Designing a nanobody against a PPC domain-containing DNA-binding protein

The starting design is a 124-residue nanobody that meets its target, a PPC domain-containing DNA-binding protein from Bacillales, mainly through the CDR3 loop, supported by CDR1 and CDR2. Every structure and binding outcome here is a computational prediction, not a laboratory observation.

Target sequence: MSAKRQSVYNRDQGVMWGTLAKGQDLMQGLLEECKYHGVETGMVTCIGSLEQAYYVYGTKDSDGQPAYSNPVTIQGVMEILQGTGFICRDQEGKLDLHFHGLVIDQDGQIRGGHFLKGKNIILVTLEYSILVGQGIDAVRAYRPELGFQTIQYRRK

Starting nanobody: QVQLQESGGGLVQAGGSLRLSCAASGRVEYIYAMGWFRQAPGKEREFVAAVRWDGGSTYYADSVKGRFTISRDNAKNTVFLQMNSLKPEDTAVYYCAGGYEISSYYVPKLYNYWGKGTQVTVSS

Folding the sequences together gives this model.
């Protein structure tokens, strides 16, 4: 007997709704729900709480060019004030998620950035909706002219 | 925050085999993917192989498919490159690399951590 899934997909309106539970990883949990429902492109918005957040933010490298910081890990009690992400595929066809989060920590400090996979642990719940990109292909790939990975979109 | 150390390089005759190892230490939990790149004198650093930490998916350059195998040992935070059927054109310094935000595994700039390299020389 498996745990009851708390996600539903309204195909006619192209929106998925759901809740992730305590102890799940935020980003992997969202991707697993997308995989279950066959959703490969979409925009996520969410609120919730975390016991651990794991992200980078923008800074400059030694040449003064845009770069990511070293990873930041926060542990404790945090409210997710806003999470926004874009579901896409990597160049090998696997589901990927580009996600930014804004949290307030237990000391009242607002923090956040570009979230990294695998270490964003839900404290109580994460409540979300996903606007599904029906008929849209989204692939995250490196763009040499930009020096970063970006999502490229096309109609199927 | 992450240190990578290669080993296993050396001199080998064409047709022979070598096994490279790369041990990660420090904040190894930051690694999402690890890979191997190589650089021959006067040439740009080029992709060889990569493996994801989360599911073990592997990726290979066309020039090494079928001859090289990348693998990992999660308990030891170590990645291996088994190189078989070696050719003189495989001669290069081989670098281990790791990163936390990679969707294009063949792009060196996306890797955040690098080893110092190990020489592989294949004699004809």
């Amino acid at each position: 007997m498996s745990a009851k899934r708390q996600s539903v997909y309204n195909r006619d309106q192209g929106v998925m709704w759901g809740t992730l539970a305590k102890g799940q990883d935020l980003m992997q949990g969202l991707l697993e729900e997308c995989k279950y429902h066959g959703v490969e492109t979409g925009m996520v918005t969410c609120i919730g709480s975390l016991e651990q957040a794991y992200y980078v933010y923008g800074t400059k490298d030694s040449d003064g060019q845009p770069a990511y910081s070293n990873p930041v890990t926060i542990q404790g009690v945090m409210e997710i004030l806003q999470g926004t992400g874009f579901i896409c595929r990597d160049q090998e066809g696997k589901l990927d998620l580009h996600f930014h989060g804004l949290v307030i920590d237990q000391d009242g400090q607002i923090r956040g950035g570009h979230f990294l996979k695998g270490k964003n642990i839900i404290l109580v719940t994460l409540e979300y909706s996903i606007l599904v990109g029906q008929g849209i292909d989204a692939v995250r790939a490196y763009r040499p002219e930009l020096g970063f990975q970006t999502i490229q979109y096309r109609r199927k | 925050q992450v240190q990578l150390q290669e080993s296993g390089g050396g001199l080998v005759q064409a047709g022979g085999s070598l096994r490279l190892s790369c041990a990660a230490s420090g904040r190894v939990e930051y690694i999402y993917a690890m890979g191997w790149f190589r650089q021959a004198p006067g040439k740009e650093r080029e992709f060889v192989a990569a493996v994801r930490w989360d599911g073990g998916s592997t990726y290979y350059a066309d020039s090494v498919k079928g001859r090289f195998t990348i693998s990992r040992d999660n308990a030891k935070n170590t990645v291996f490159l088994q190189m078989n059927s070696l050719k003189p054109e495989d001669t290069a310094v081989y670098y281990c690399a790791g990163g936390y935000e990679i969707s294009s595994y063949y792009v060196p700039k996306l890797y955040n951590y690098w080893g110092k390299g190990t020489q592989v020389t294949v004699s004809s």

Residues are numbered sequentially along each chain, not by an antibody scheme. In CDR3, Tyr100 rests on the target's Val56, Pro71 and Leu116, while Glu101 forms a salt bridge with target Arg140. Tyr30 in CDR1 lies against target Tyr54 and Pro71, and Arg52 in CDR2 pairs with target Asp90. Each round alters the working design, meaning the best nanobody so far.

What's the verdict on R27Y, S103R and Y105G together? Ser103 hydrogen-bonds to target Gln149, while Arg27 and Tyr105 make no steady contact. Unfavourable, with weaker predicted binding, so the starting design stays. The variant has no reliable pose, though one possible reason is that arginine at 103 brings bulk and positive charge near target Arg140.

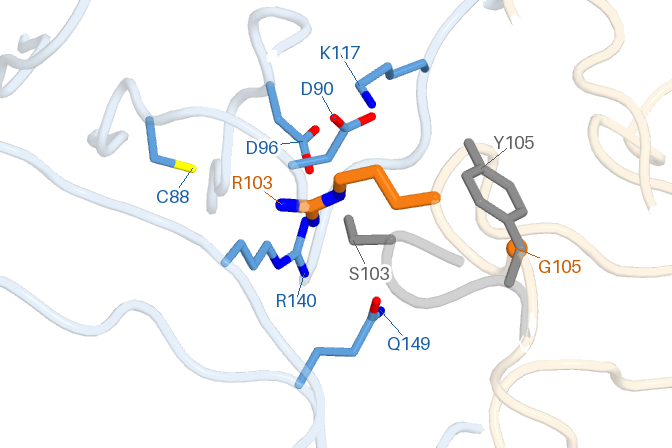
S103R and Y105G are overlaid on the earlier pose near target Asp90, Arg140 and Gln149, with old side chains gray, new ones orange and target residues blue. Dashes in these pictures mark polar contacts in a single prediction; some don't hold up in repeat predictions, and the text doesn't count them.

Suppose R52K, S57G and L110F are swapped in. Would that be an upgrade? Arg52 pairs with target Asp90, Ser57 has no lasting contact, and Leu110 leans on target Tyr142 and Gln149. No, a predicted downgrade, and the changes are dropped. The binding position becomes uncertain, so the loss cannot be traced to any one contact.

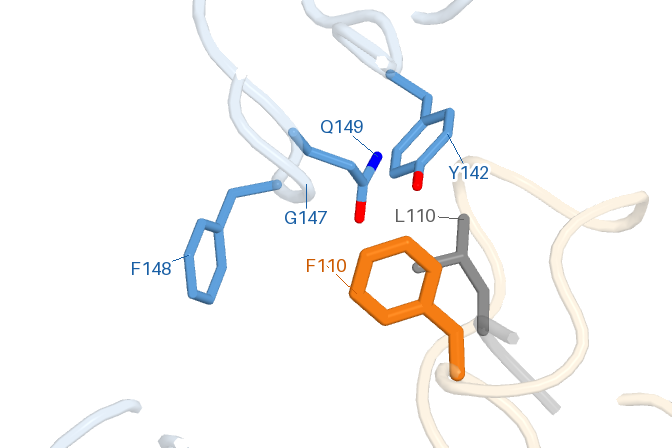
L110F is shown with target Tyr142, Phe148 and Gln149.

What impact does E101D have on binding strength? Besides pairing with target Arg140, Glu101 hydrogen-bonds to target His114 and touches Leu116. Predicted binding strength increases, and the change joins the working design. Aspartate keeps those interactions and adds a backbone hydrogen bond to target Gln149. The binder's Ser103 gains contact with target Asp90 and a backbone bond to Gln91, while its Tyr30 backbone bonds to target Tyr54. The shorter acid probably lets the loop settle closer without giving up its charge.

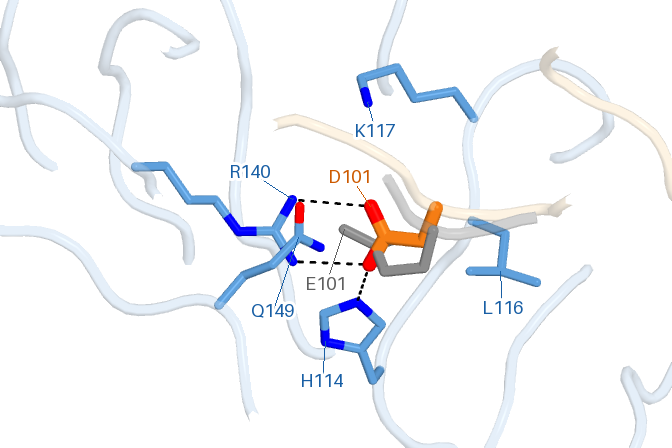
E101D is shown among target His114, Leu116, Arg140 and Gln149.

Verdict on S57L? Ser57, in CDR2, only grazes target Lys94. Neutral in the prediction, so serine stays. Leucine does rest against the lysine, but that added contact apparently offers little.

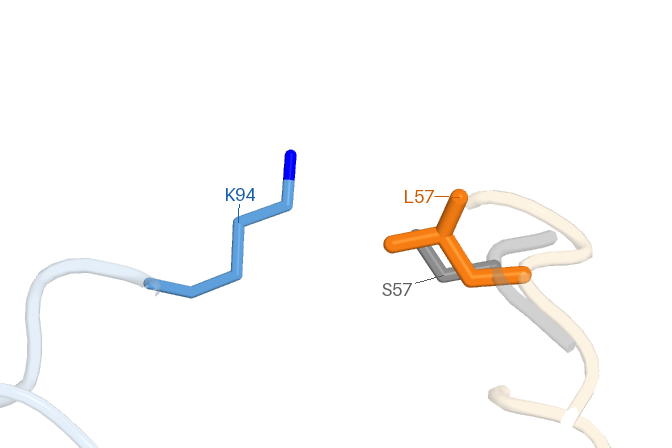
S57L is shown beside target Lys94.

What's the verdict on Y30W, D101H and S103L? Tyr30 contacts target Tyr54 and Pro71, Asp101 engages target His114 and Arg140, and Ser103 fits among target Asp90, Gln91, Arg140 and Gln149. Very unfavourable, with far weaker predicted binding, so none is kept. No dependable pose emerges. Losing the salt bridge and crowding a polar site are plausible causes, but the effects cannot be separated.

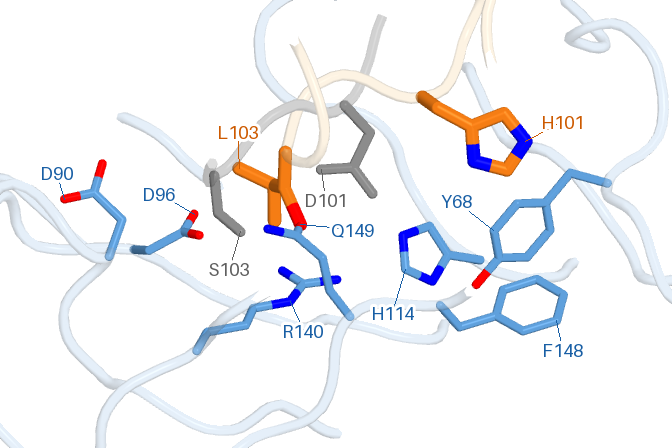
S103L and D101H are shown near target Asp90, His114, Arg140 and Gln149.

Suppose Y100W and L110Q go in. Would that be an upgrade? Tyr100 covers target Val56, Pro71 and Leu116 and hydrogen-bonds to the Ser69 backbone, while Leu110 touches target Tyr142 and Gln149. Yes, a predicted upgrade, and both carry forward. Tryptophan gives up the hydrogen bond but keeps the hydrophobic contacts and reaches target Tyr68. Gln110 retains leucine's neighbours, and the binder's Asp101 gains a hydrogen bond to target Gln149. The larger ring may cover the hydrophobic patch better, though either change could be responsible.

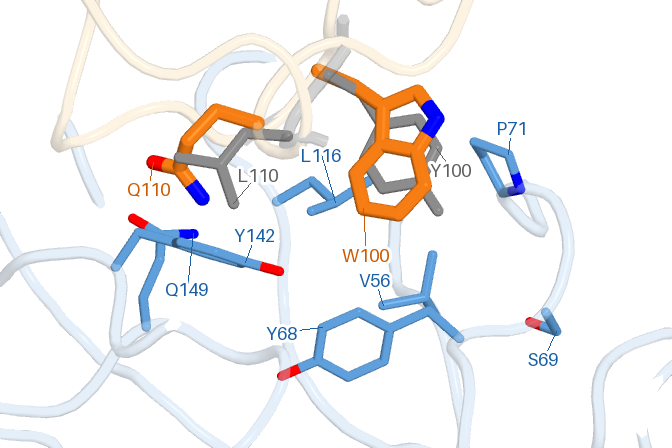
Y100W and L110Q are shown with target Val56, Tyr68, Pro71, Leu116, Tyr142 and Gln149.

How do S57Q, Y105F and Y106W affect binding strength? Ser57 brushes target Lys94, Tyr105 skims target Asp90 and Glu92, and Tyr106 just reaches that same glutamate. Predicted strength falls sharply, and the working design stands. The variant cannot be placed with confidence, and such light original contacts do not explain so large a loss.

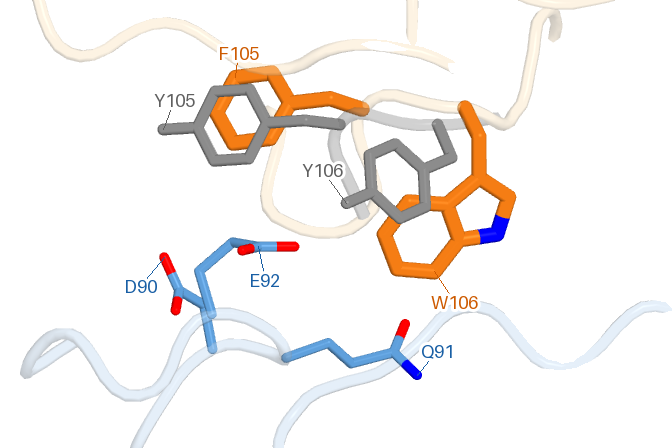
Y106W and Y105F are shown near target Asp90, Gln91 and Glu92.

Verdict on Y32A, S57W and S104A? Tyr32 lies against target Lys117, Ser57 lightly touches target Lys94, and Ser104 hydrogen-bonds to target Gln91 and the Tyr142 backbone. Strongly detrimental to predicted binding, so all are discarded. There is no trustworthy pose to inspect. The alanines remove a packing ring and a bonding hydroxyl, which may matter, as may the bulky tryptophan.

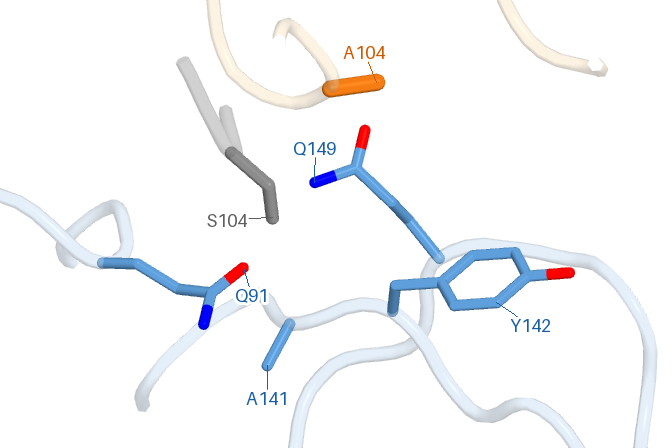
S104A is shown with target Gln91, Ala141, Tyr142 and Gln149.

What's the verdict on G55D? Gly55, in CDR2, has no stable contact with the target. Favourable: predicted binding improves, and Asp55 is kept. It forms a salt bridge with target Lys94, although the binder's Ser103 loses hydrogen bonds to target Arg140 and Gln149. The new charge pair likely outweighs those losses, and may offset repulsion between that lysine and the binder's Arg52.

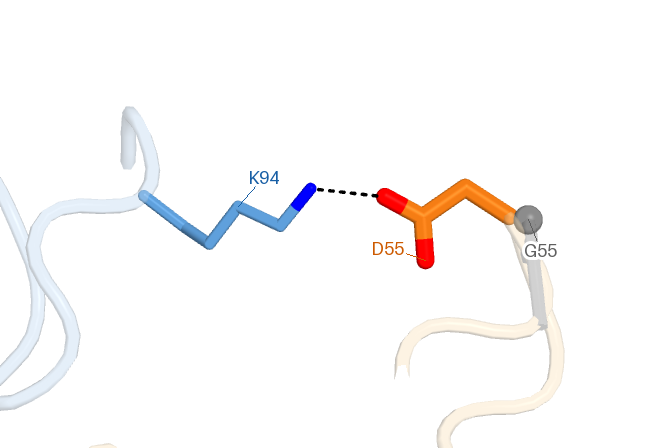
G55D is shown beside target Lys94.

Suppose E29D, Y32N and Y113F are made together. Would that be an upgrade? Glu29 rests on target Lys119, Tyr32 on target Lys117, and Tyr113 grazes target Pro71. No, a large predicted downgrade, and the set is dropped. Asp29 forms a salt bridge with Lys119, but Asn32 and Phe113 hold no steady contact. Despite some new packing elsewhere, the binder's Trp100 loses target Tyr68 and its Ser103 loses target Arg140. Removing the ring at 32 may unsettle the loops, though that change is not tested alone.

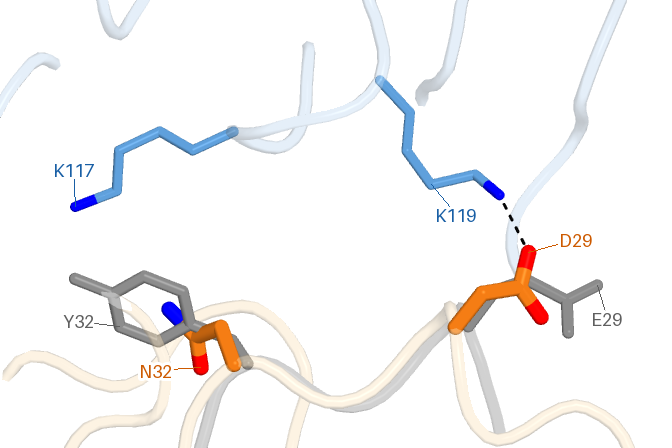
E29D and Y32N are shown with target Lys117 and Lys119.

What impact do E29D, Y105I and Y106S have? Glu29 lies against target Lys119, both tyrosines skim target Glu92, and Tyr105 also brushes target Asp90. Predicted binding strength increases, and all three enter the working design. Asp29 pairs with Lys119, Ile105 presses against Glu92 and bonds to it through its backbone, and Ser106 makes no steady contact. The binder's Tyr30 gains a hydrogen bond to target Thr73, and its Asp54 pairs with target Lys94 as Ser57 loses a bond there. A closer fit along Glu92 may help. E29D also appears in the previous round, so its salt bridge alone guarantees no gain.

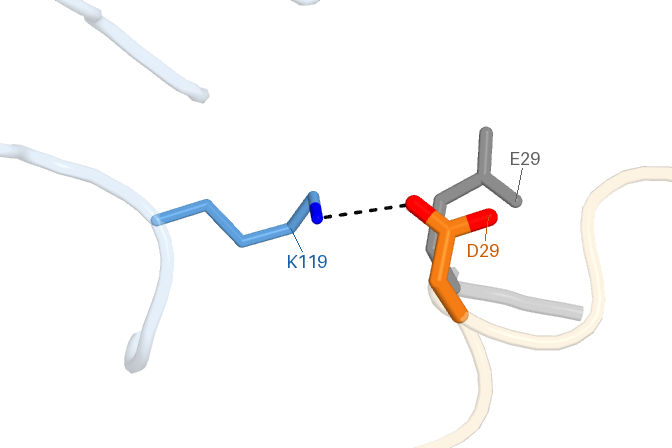
E29D is shown beside target Lys119.

Verdict on Y30K, S103F and I105P? Tyr30 contacts target Tyr54, Pro71, Thr73 and Lys119, Ser103 meets target Gln91, Arg140 and Gln149, and Ile105 holds target Glu92. Highly detrimental in the prediction, and nothing carries forward. With no reliable pose, the reasons are conjecture: lysine could repel target Lys119, phenylalanine may not fit serine's space, and proline has no backbone NH to donate a hydrogen bond.

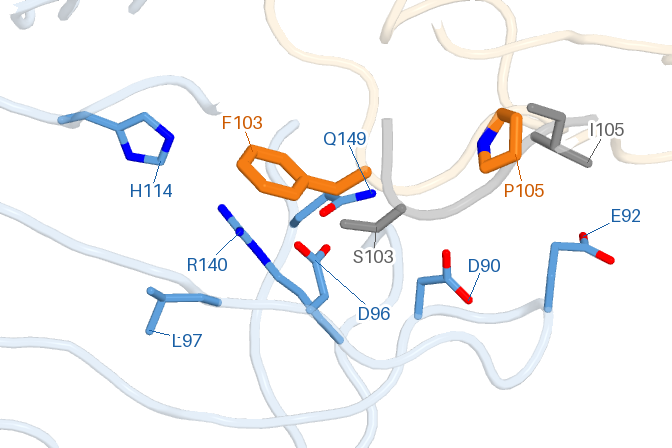
S103F and I105P are shown near target Asp90, Glu92, Arg140 and Gln149.

What's the verdict on S104M? Ser104 hydrogen-bonds to target Gln91 and the backbone of target Tyr142. Unfavourable, with weaker predicted binding, so serine remains. Methionine lies against target Gln91, Ala141 and Tyr142 but makes neither bond. This site seems to value a small hydroxyl above extra contact surface.

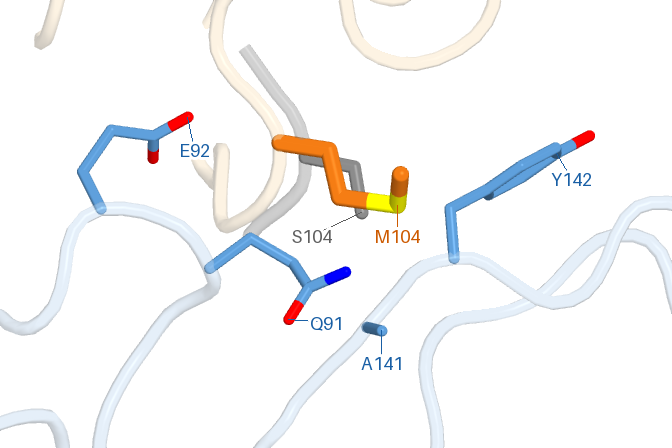
S104M is shown among target Gln91, Glu92, Ala141 and Tyr142.

Suppose D101Q is swapped in. Would that be an upgrade? Asp101 forms a salt bridge with target Arg140 and also engages target His114, Leu116 and Gln149. No, a predicted downgrade, so aspartate stays. Glutamine hydrogen-bonds to His114 and Arg140 but cannot form the salt bridge. Since glutamate also trails aspartate, both negative charge and short reach probably count.

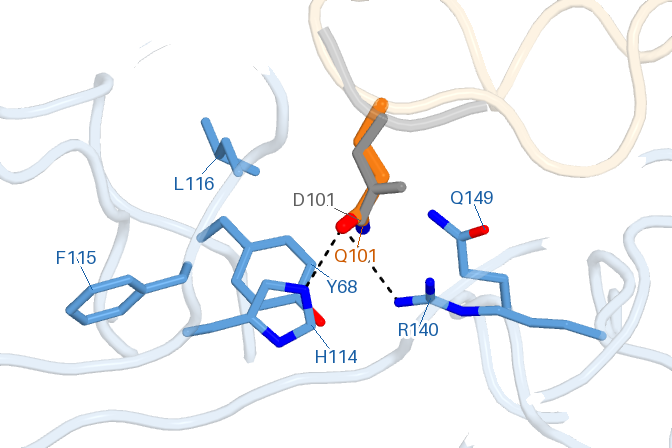
D101Q is shown with target His114, Leu116, Arg140 and Gln149.

How do D55G, W100Y and Q110L, each restoring a starting residue, affect binding strength? Asp55 pairs with target Lys94, Trp100 covers the patch that includes target Tyr68, and Gln110 touches target Tyr142 and hydrogen-bonds to Gln149. Predicted strength decreases, and the working design is retained. The Asp55 salt bridge and the Tyr68 contact disappear, and leucine touches Gln149 without bonding to it. This supports the three replaced residues as a group without ranking them.

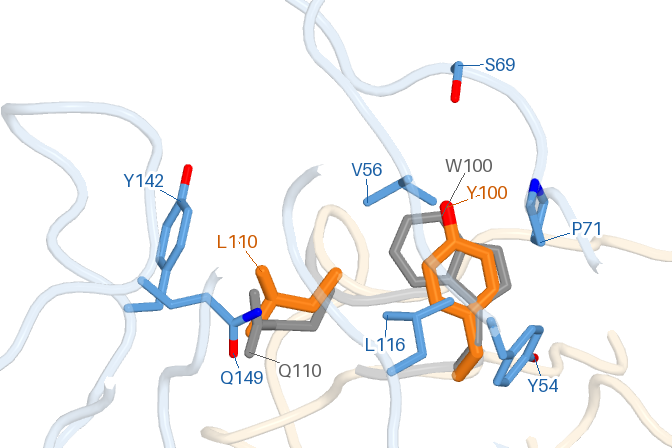
W100Y and Q110L are shown with target Val56, Pro71, Leu116, Tyr142 and Gln149.

The best design overall carries E29D, G55D, Y100W, E101D, Y105I, Y106S and L110Q. It is predicted to bind far better than the start, with a confidently modelled interface.

Final nanobody: QVQLQESGGGLVQAGGSLRLSCAASGRVDYIYAMGWFRQAPGKEREFVAAVRWDDGSTYYADSVKGRFTISRDNAKNTVFLQMNSLKPEDTAVYYCAGGWDISSISVPKQYNYWGKGTQVTVSS

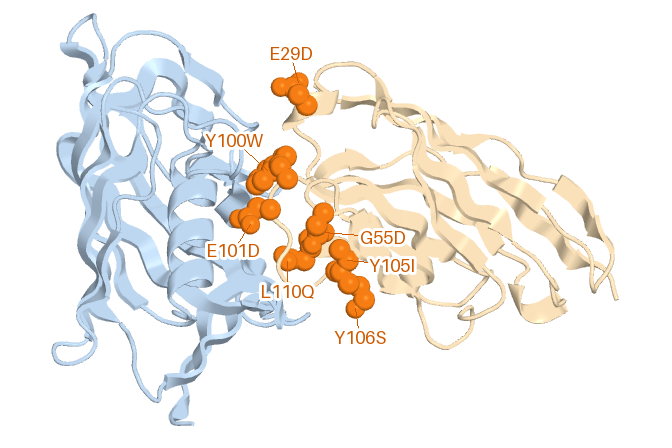
The whole final complex shows the target in pale blue and the binder in pale orange, with side chains that differ from the start as orange spheres.

The predictions favour a binder anchored by CDR3. Position 100 suits a large aromatic over target Val56, Tyr68, Pro71 and Leu116, and position 101 a short acid facing target His114 and Arg140. Small serines at 103 and 104 fit the polar surface around target Gln91. Isoleucine at 105 against target Glu92 and glutamine at 110 beside target Tyr142 and Gln149 also fit, though, like tryptophan at 100, they are supported only in combination.

Around that core, the predictions favour acids at 29, 54 and 55 facing target Lys119 and Lys94, and keeping Arg52 beside target Asp90 and Glu92. Tyrosines are best retained at 30, against target Tyr54 and Pro71, and at 32, against target Lys117. The clearest things to avoid are removing the charge at 101 and trading the hydroxyl at 104 for hydrophobic bulk. Every round that enlarges 103 or replaces either CDR1 tyrosine also fares worse, although always alongside other changes.